The surface we are looking at belongs to a bacterial glyoxalase. It is made of helical stretches and neighbouring loops, where aromatic and aliphatic side chains lie among lysines and an arginine. Our binder is a nanobody, and numbering runs sequentially along each chain, not by an antibody scheme.

The target: MDIWEGIITFLGTKNLDKTDYFYNKILGLPLYKDQGKCKIYEVPDGGKLGFCTHISIVKQGKSPIITLLVEDVDRIYTKLTKVGFHPNPPKKKEQFNIYHFFMEDPNGYTLEIQKFID

The starting nanobody: EVQLVESGGGLVQPGGSLTLSCAASGSSMDFVRTAWYRQAPGKKRELVAEIKYTDSTNYMDSVKGRFTISRDNAKNSVYLQMNSLRAEDTAVYYCAAEIVITFDDYERHWGQGTLVTVSS

Every structure and outcome here is a model's prediction, untested by experiment.

At the outset, the binder's Tyr53, in CDR2, nestles among the target's Lys18, Tyr21, Phe22, Ile26, Val83, Phe85 and Pro106. CDR1 leans on target Tyr21, while CDR3 reaches Arg75, Lys79 and Lys82. Each variant is made from, and compared with, the best design so far, which we call the incumbent.

## Variant 1

We begin with Ser56Gly/Phe103Ser/Asp104Arg, and predicted affinity decreases sharply. In the incumbent's CDR3, Phe103 rests against the target's Leu27, Arg75, Ile76 and Lys79, and Asp104 forms a salt bridge with Arg75; Ser56, in CDR2, is peripheral. The variant cannot be placed reliably, but losing a ring while turning attraction into repulsion is a plausible cause.

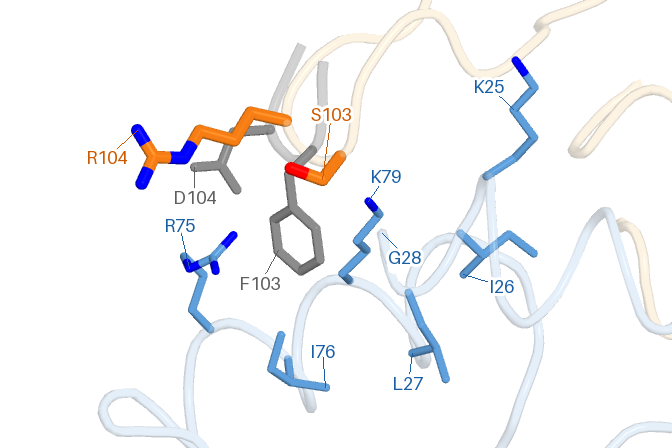
Phe103Ser/Asp104Arg near target Leu27, Arg75 and Lys79, with old side chains gray, new ones orange and target residues blue. Only one of the repeated predictions is pictured each time, with dashes for its possible hydrogen bonds; the text follows the consensus of the predictions, so the two can differ.

## Variant 2

Lys52Leu/Tyr53Val, in CDR2, is predicted to bind worse. The original lysine lies against target Val83 and Gly84, beside the well-surrounded tyrosine. The new binding mode is uncertain, though valine is probably too short to replace the ring.

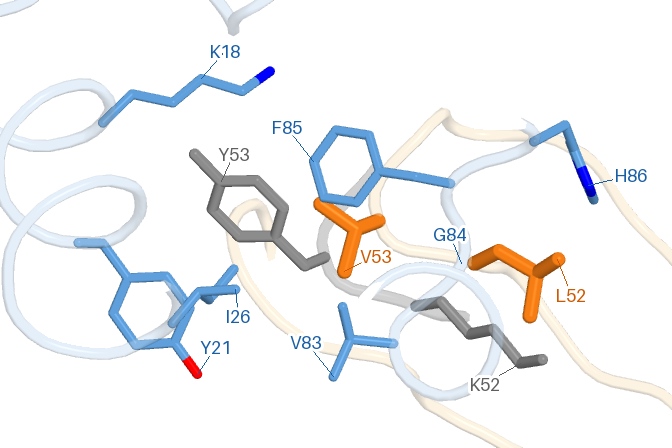
Lys52Leu/Tyr53Val with target Tyr21, Val83 and Phe85.

## Variant 3

For Thr54Gly/Val100Gly, the predicted effect is strongly negative. Thr54, in CDR2, normally hydrogen-bonds to the backbone of target Gly84, and Val100, in CDR3, meets target Lys25. No dependable arrangement emerges; the glycines remove both side chains and may also loosen the loops.

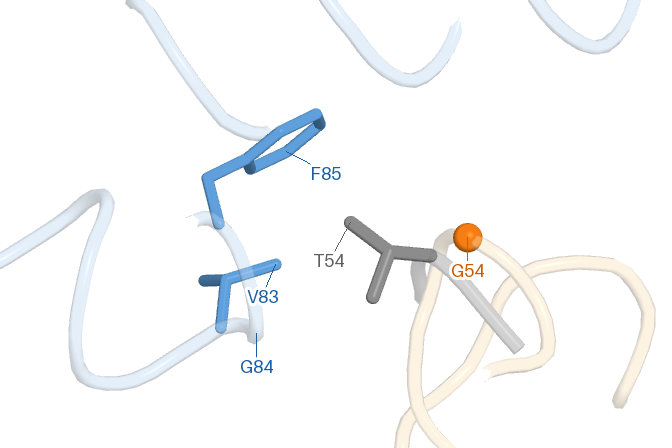
Thr54Gly beside target Val83, Gly84 and Phe85.

## Variant 4

Thr54Tyr leaves predicted affinity about the same. The new ring reaches target Tyr21, Phe22 and Pro106 and hydrogen-bonds to the backbone of Lys18 and Phe22. However, threonine's bond to Gly84 goes, as do binder Tyr53's bonds to Lys18. It looks like an even trade, and we keep the starting design.

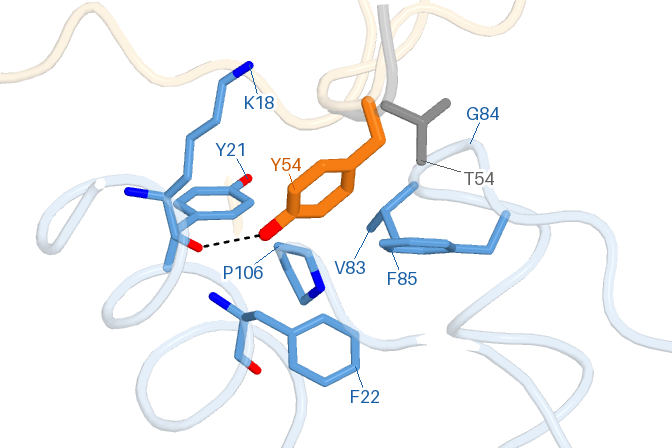
Thr54Tyr among target Lys18, Phe22 and Phe85.

## Variant 5

With Ser56Glu/Thr102Asn, predicted affinity increases. Serine only grazes target His86, whereas the longer glutamate hydrogen-bonds to it, although binder Thr54 loses a backbone bond to target Val83. Position 102, in CDR3, stays at the fringe near target Lys79. The new bond may explain the gain, but the mutations arrive together, and both enter the incumbent.

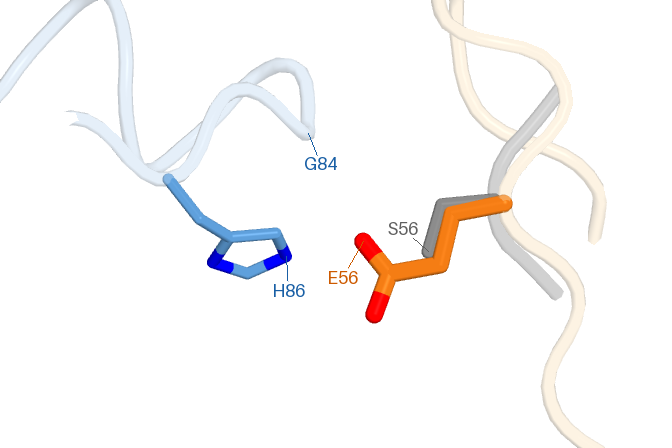
Ser56Glu next to target Gly84 and His86.

## Variant 6

Val100Ile/Phe103Leu/Tyr106Arg is predicted to bind far worse. These CDR3 positions previously meet the target at Lys25, the patch around Ile76, and Lys82, respectively. Without a trustworthy structure, we can only suspect that losing aromatic surface and adding positive charge near lysines is costly.

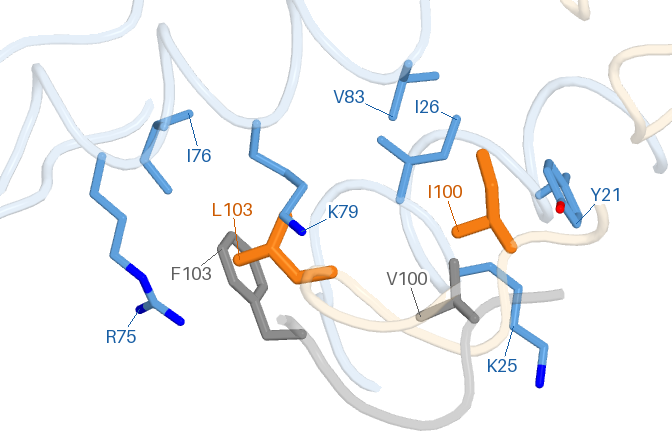
Val100Ile/Phe103Leu with target Lys25, Ile76 and Lys79.

## Variant 7

The predicted effect of Val32Trp/Tyr106Asp is roughly neutral. Asp106 replaces a ring contact on target Lys82 with salt bridges to Lys79 and Lys82. In CDR1, tryptophan largely gives up valine's contacts with target Tyr21, Ile26 and Val83, while binder Phe31 joins the interface. Gains and losses may cancel, and neither mutation is kept.

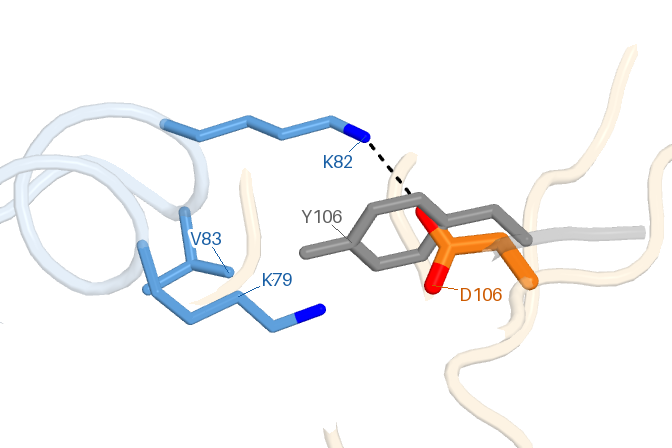
Tyr106Asp near target Lys79 and Lys82.

## Variant 8

Arg108Thr, in CDR3, is predicted to bind better and becomes the incumbent. Neither side chain has a lasting contact with the target. Elsewhere, binder Phe31 settles onto target Asp17, Lys18 and Tyr21, while binder Asp30, Val32 and Tyr53 give up some interactions. The effect seems indirect, perhaps through loop shape or reduced positive charge facing a lysine-rich surface.

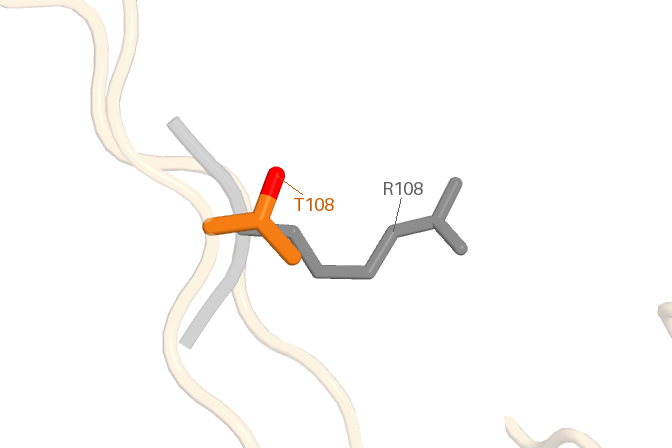
Arg108Thr, with no target residue near enough to draw.

## Variant 9

Predicted affinity decreases with Tyr53Phe/Phe103Trp. Phe53 keeps the ring's neighbours but cannot hydrogen-bond to the backbone of target Lys18. Trp103 touches target Gly28 and Arg75, losing the packing against Leu27, Ile76 and Lys79 and a backbone bond to Lys25. That suggests tryptophan is too bulky, although this pair cannot isolate the cause.

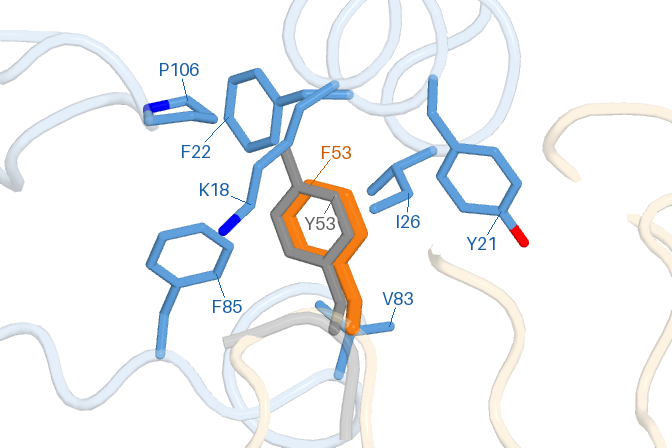
Tyr53Phe among target Lys18, Tyr21, Phe22 and Phe85.

## Variant 10

Asn102Thr restores the starting residue, and the predicted effect is negative. Asparagine only skims target Lys25 and Lys79, yet with threonine, binder Val100 loses its packing and backbone bond to target Tyr21. A salt bridge gained between binder Glu98 and target Lys82 apparently does not compensate. Asparagine may help shape CDR3.

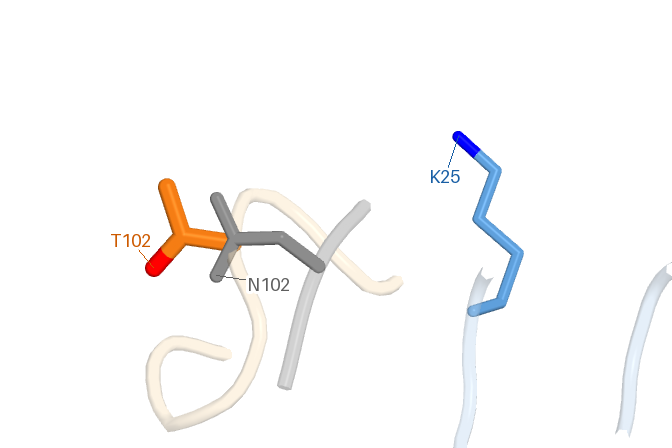
Asn102Thr beside target Lys25.

## Variant 11

Thr54Gly/Glu56Ser/Ile99Glu brings a large decrease in predicted affinity. CDR2 loses its side-chain hydrogen bonds to target Gly84 and His86, which seems to outweigh new backbone bonds to Val83. In CDR3, Ile99 hardly reaches target Tyr21, and glutamate finds no steady partner.

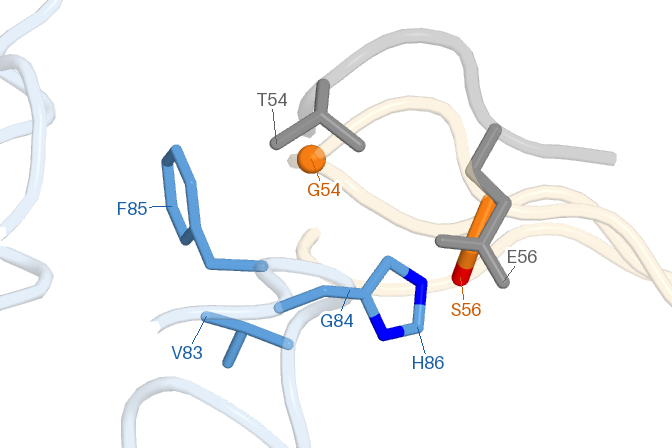
Thr54Gly/Glu56Ser along target Val83, Gly84, Phe85 and His86.

## Variant 12

Next is Glu98Gly/Asp104Ser, in CDR3, which is predicted to bind much worse. The incumbent's Glu98 only brushes target Tyr21, but Asp104 pairs with Arg75. The variant's placement is unreliable, so the lost salt bridge, reduced negative charge and a floppier loop all remain possible causes.

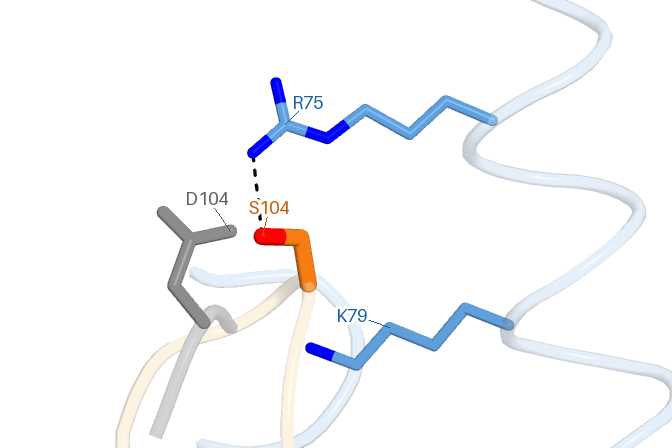
Asp104Ser near target Arg75 and Lys79.

## Variant 13

With Asn102Asp, predicted affinity decreases. Both residues sit at the margin of target Lys25 and Lys79, so the contacts do not explain it. Notice that nearby lysines do not guarantee a salt bridge for a new acid.

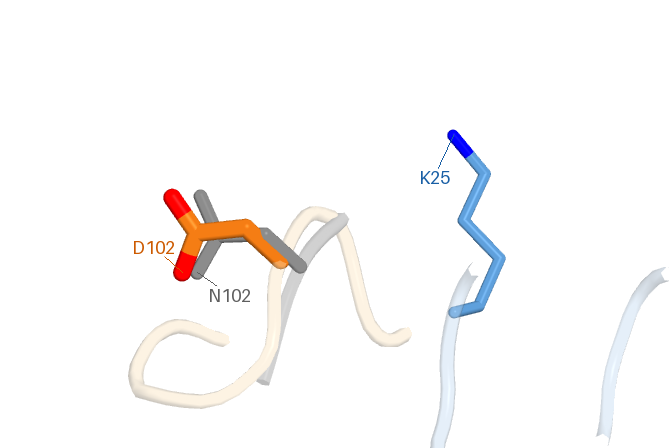
Asn102Asp beside target Lys25.

## Variant 14

Thr54Gln has a negative predicted effect. Glutamine still lies against target Gly84 and Phe85, and its binder neighbours gain contacts, but the hydrogen bond to Gly84 disappears. Threonine's short reach probably suits that backbone better.

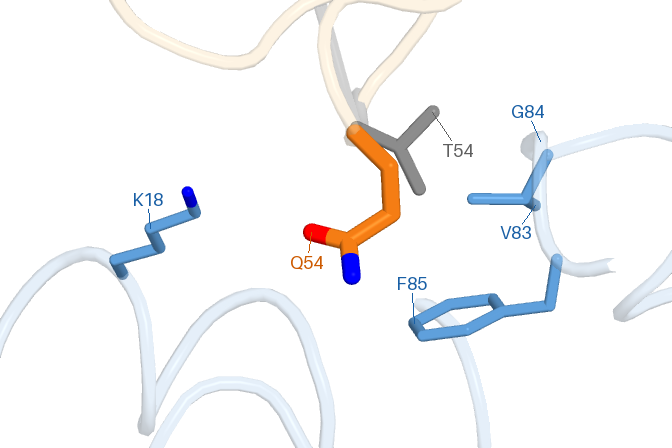
Thr54Gln with target Gly84 and Phe85.

## Variant 15

For Tyr53Phe/Ile99Glu/Val100Ala, the predicted effect is positive, and all three are carried forward. Phe53 retains the ring's packing without the hydroxyl's bond, and Glu99 stays peripheral. Ala100 preserves valine's contacts with target Tyr21 and Lys25, including the backbone bond to Tyr21. Meanwhile, binder Tyr106 now rests on target Lys79 and hydrogen-bonds to it. CDR3 may be seating better, but no single mutation can take the credit.

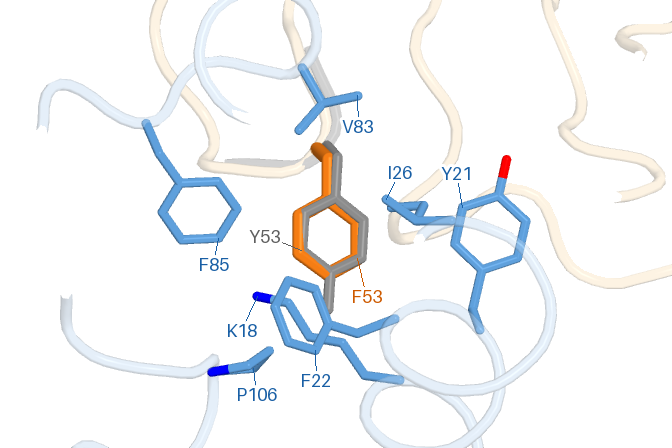
Tyr53Phe with target Tyr21, Phe22, Ile26 and Phe85.

## Variant 16

Phe31Lys/Glu99Arg is predicted to bind worse. In CDR1, lysine keeps phenylalanine's contacts with target Lys18 and Tyr21 but loses Asp17, and position 99 remains marginal. Both mutations make the binder more positive, which this surface may disfavor.

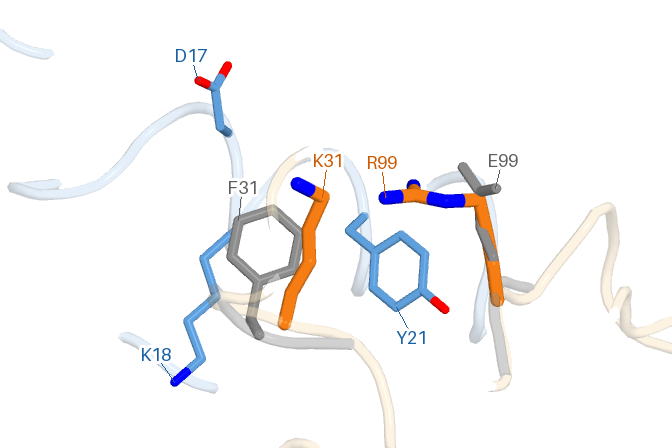
Phe31Lys/Glu99Arg near target Asp17, Lys18 and Tyr21.

## Variant 17

Predicted affinity is essentially unchanged by Tyr106Phe. Both the hydrogen bond and the packing against target Lys79 vanish, suggesting that they contribute little overall. The incumbent keeps its tyrosine.

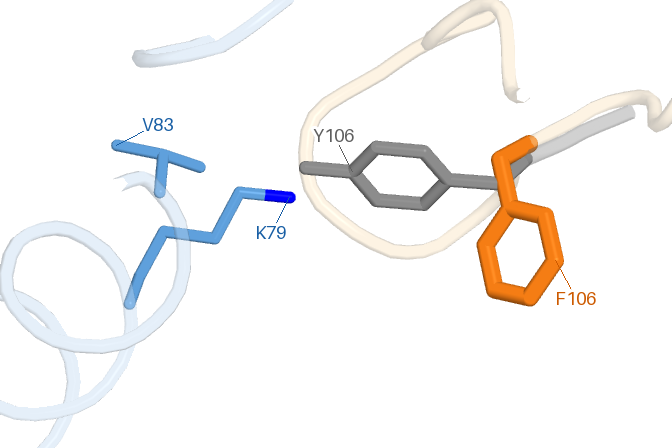
Tyr106Phe near target Lys79 and Val83.

## Variant 18

With Phe53Tyr/Thr54Gly/Asn102Thr, predicted affinity decreases steeply. Tyr53 regains its bond to target Lys18, but Gly54 trades the contacts with Gly84 and Phe85 for a backbone bond to Val83. Binder Phe31 also loses its packing. Thr102 stays peripheral, though we have seen it do worse alone, so several losses probably add up.

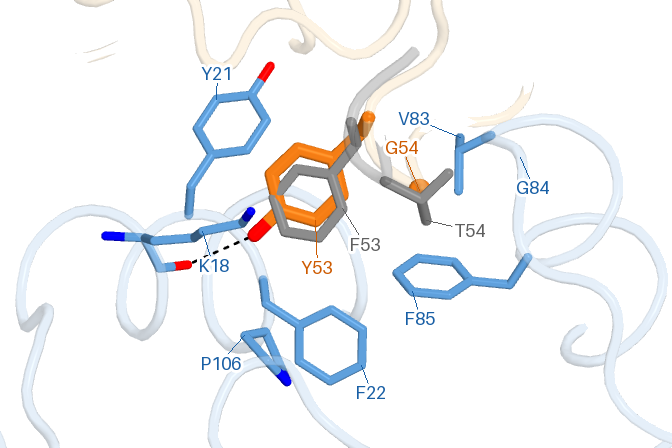
Phe53Tyr/Thr54Gly with target Lys18, Val83, Gly84 and Phe85.

## What this target wants

The best design overall is variant 15, which is predicted to bind far better than the start and has a confidently modelled interface. It carries Tyr53Phe/Ser56Glu/Ile99Glu/Val100Ala/Thr102Asn/Arg108Thr.

Its sequence: EVQLVESGGGLVQPGGSLTLSCAASGSSMDFVRTAWYRQAPGKKRELVAEIKFTDETNYMDSVKGRFTISRDNAKNSVYLQMNSLRAEDTAVYYCAAEEAINFDDYETHWGQGTLVTVSS

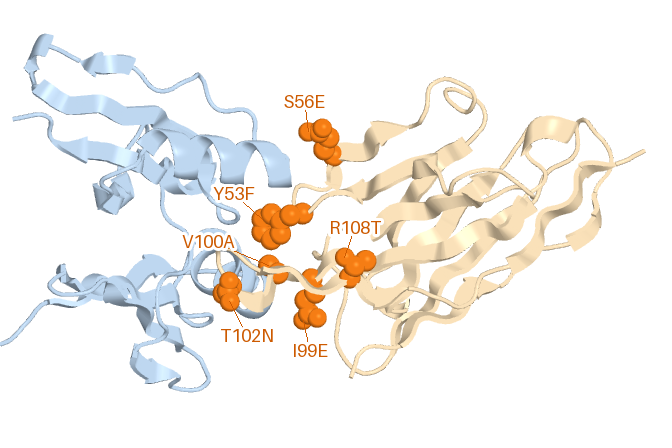
The final complex, with the target pale blue, the binder pale orange and side chains that differ from the start as orange spheres.

The predictions favor two aromatic anchors on the binder: phenylalanine or tyrosine at 53, against target Tyr21, Phe22 and Phe85, and phenylalanine at 103, against Leu27 and Ile76. The binder's Phe31 adds another ring at target Tyr21. Around these, they favor polar groups with a suitable reach: binder Thr54 for the target's Gly84 backbone, Glu56 for His86 and Asp104 for Arg75. Alanine suffices at binder position 100, and 106 tolerates some change. Asn102 and Thr108 are preferred despite little or no direct contact.

The predictions argue against glycine or glutamine at 54, shrinking either anchor to a nonaromatic residue, tryptophan at 103, losing the acid at 104, and adding positive charge. Most of those warnings come from combined mutations, so take them as patterns whose individual parts remain uncertain.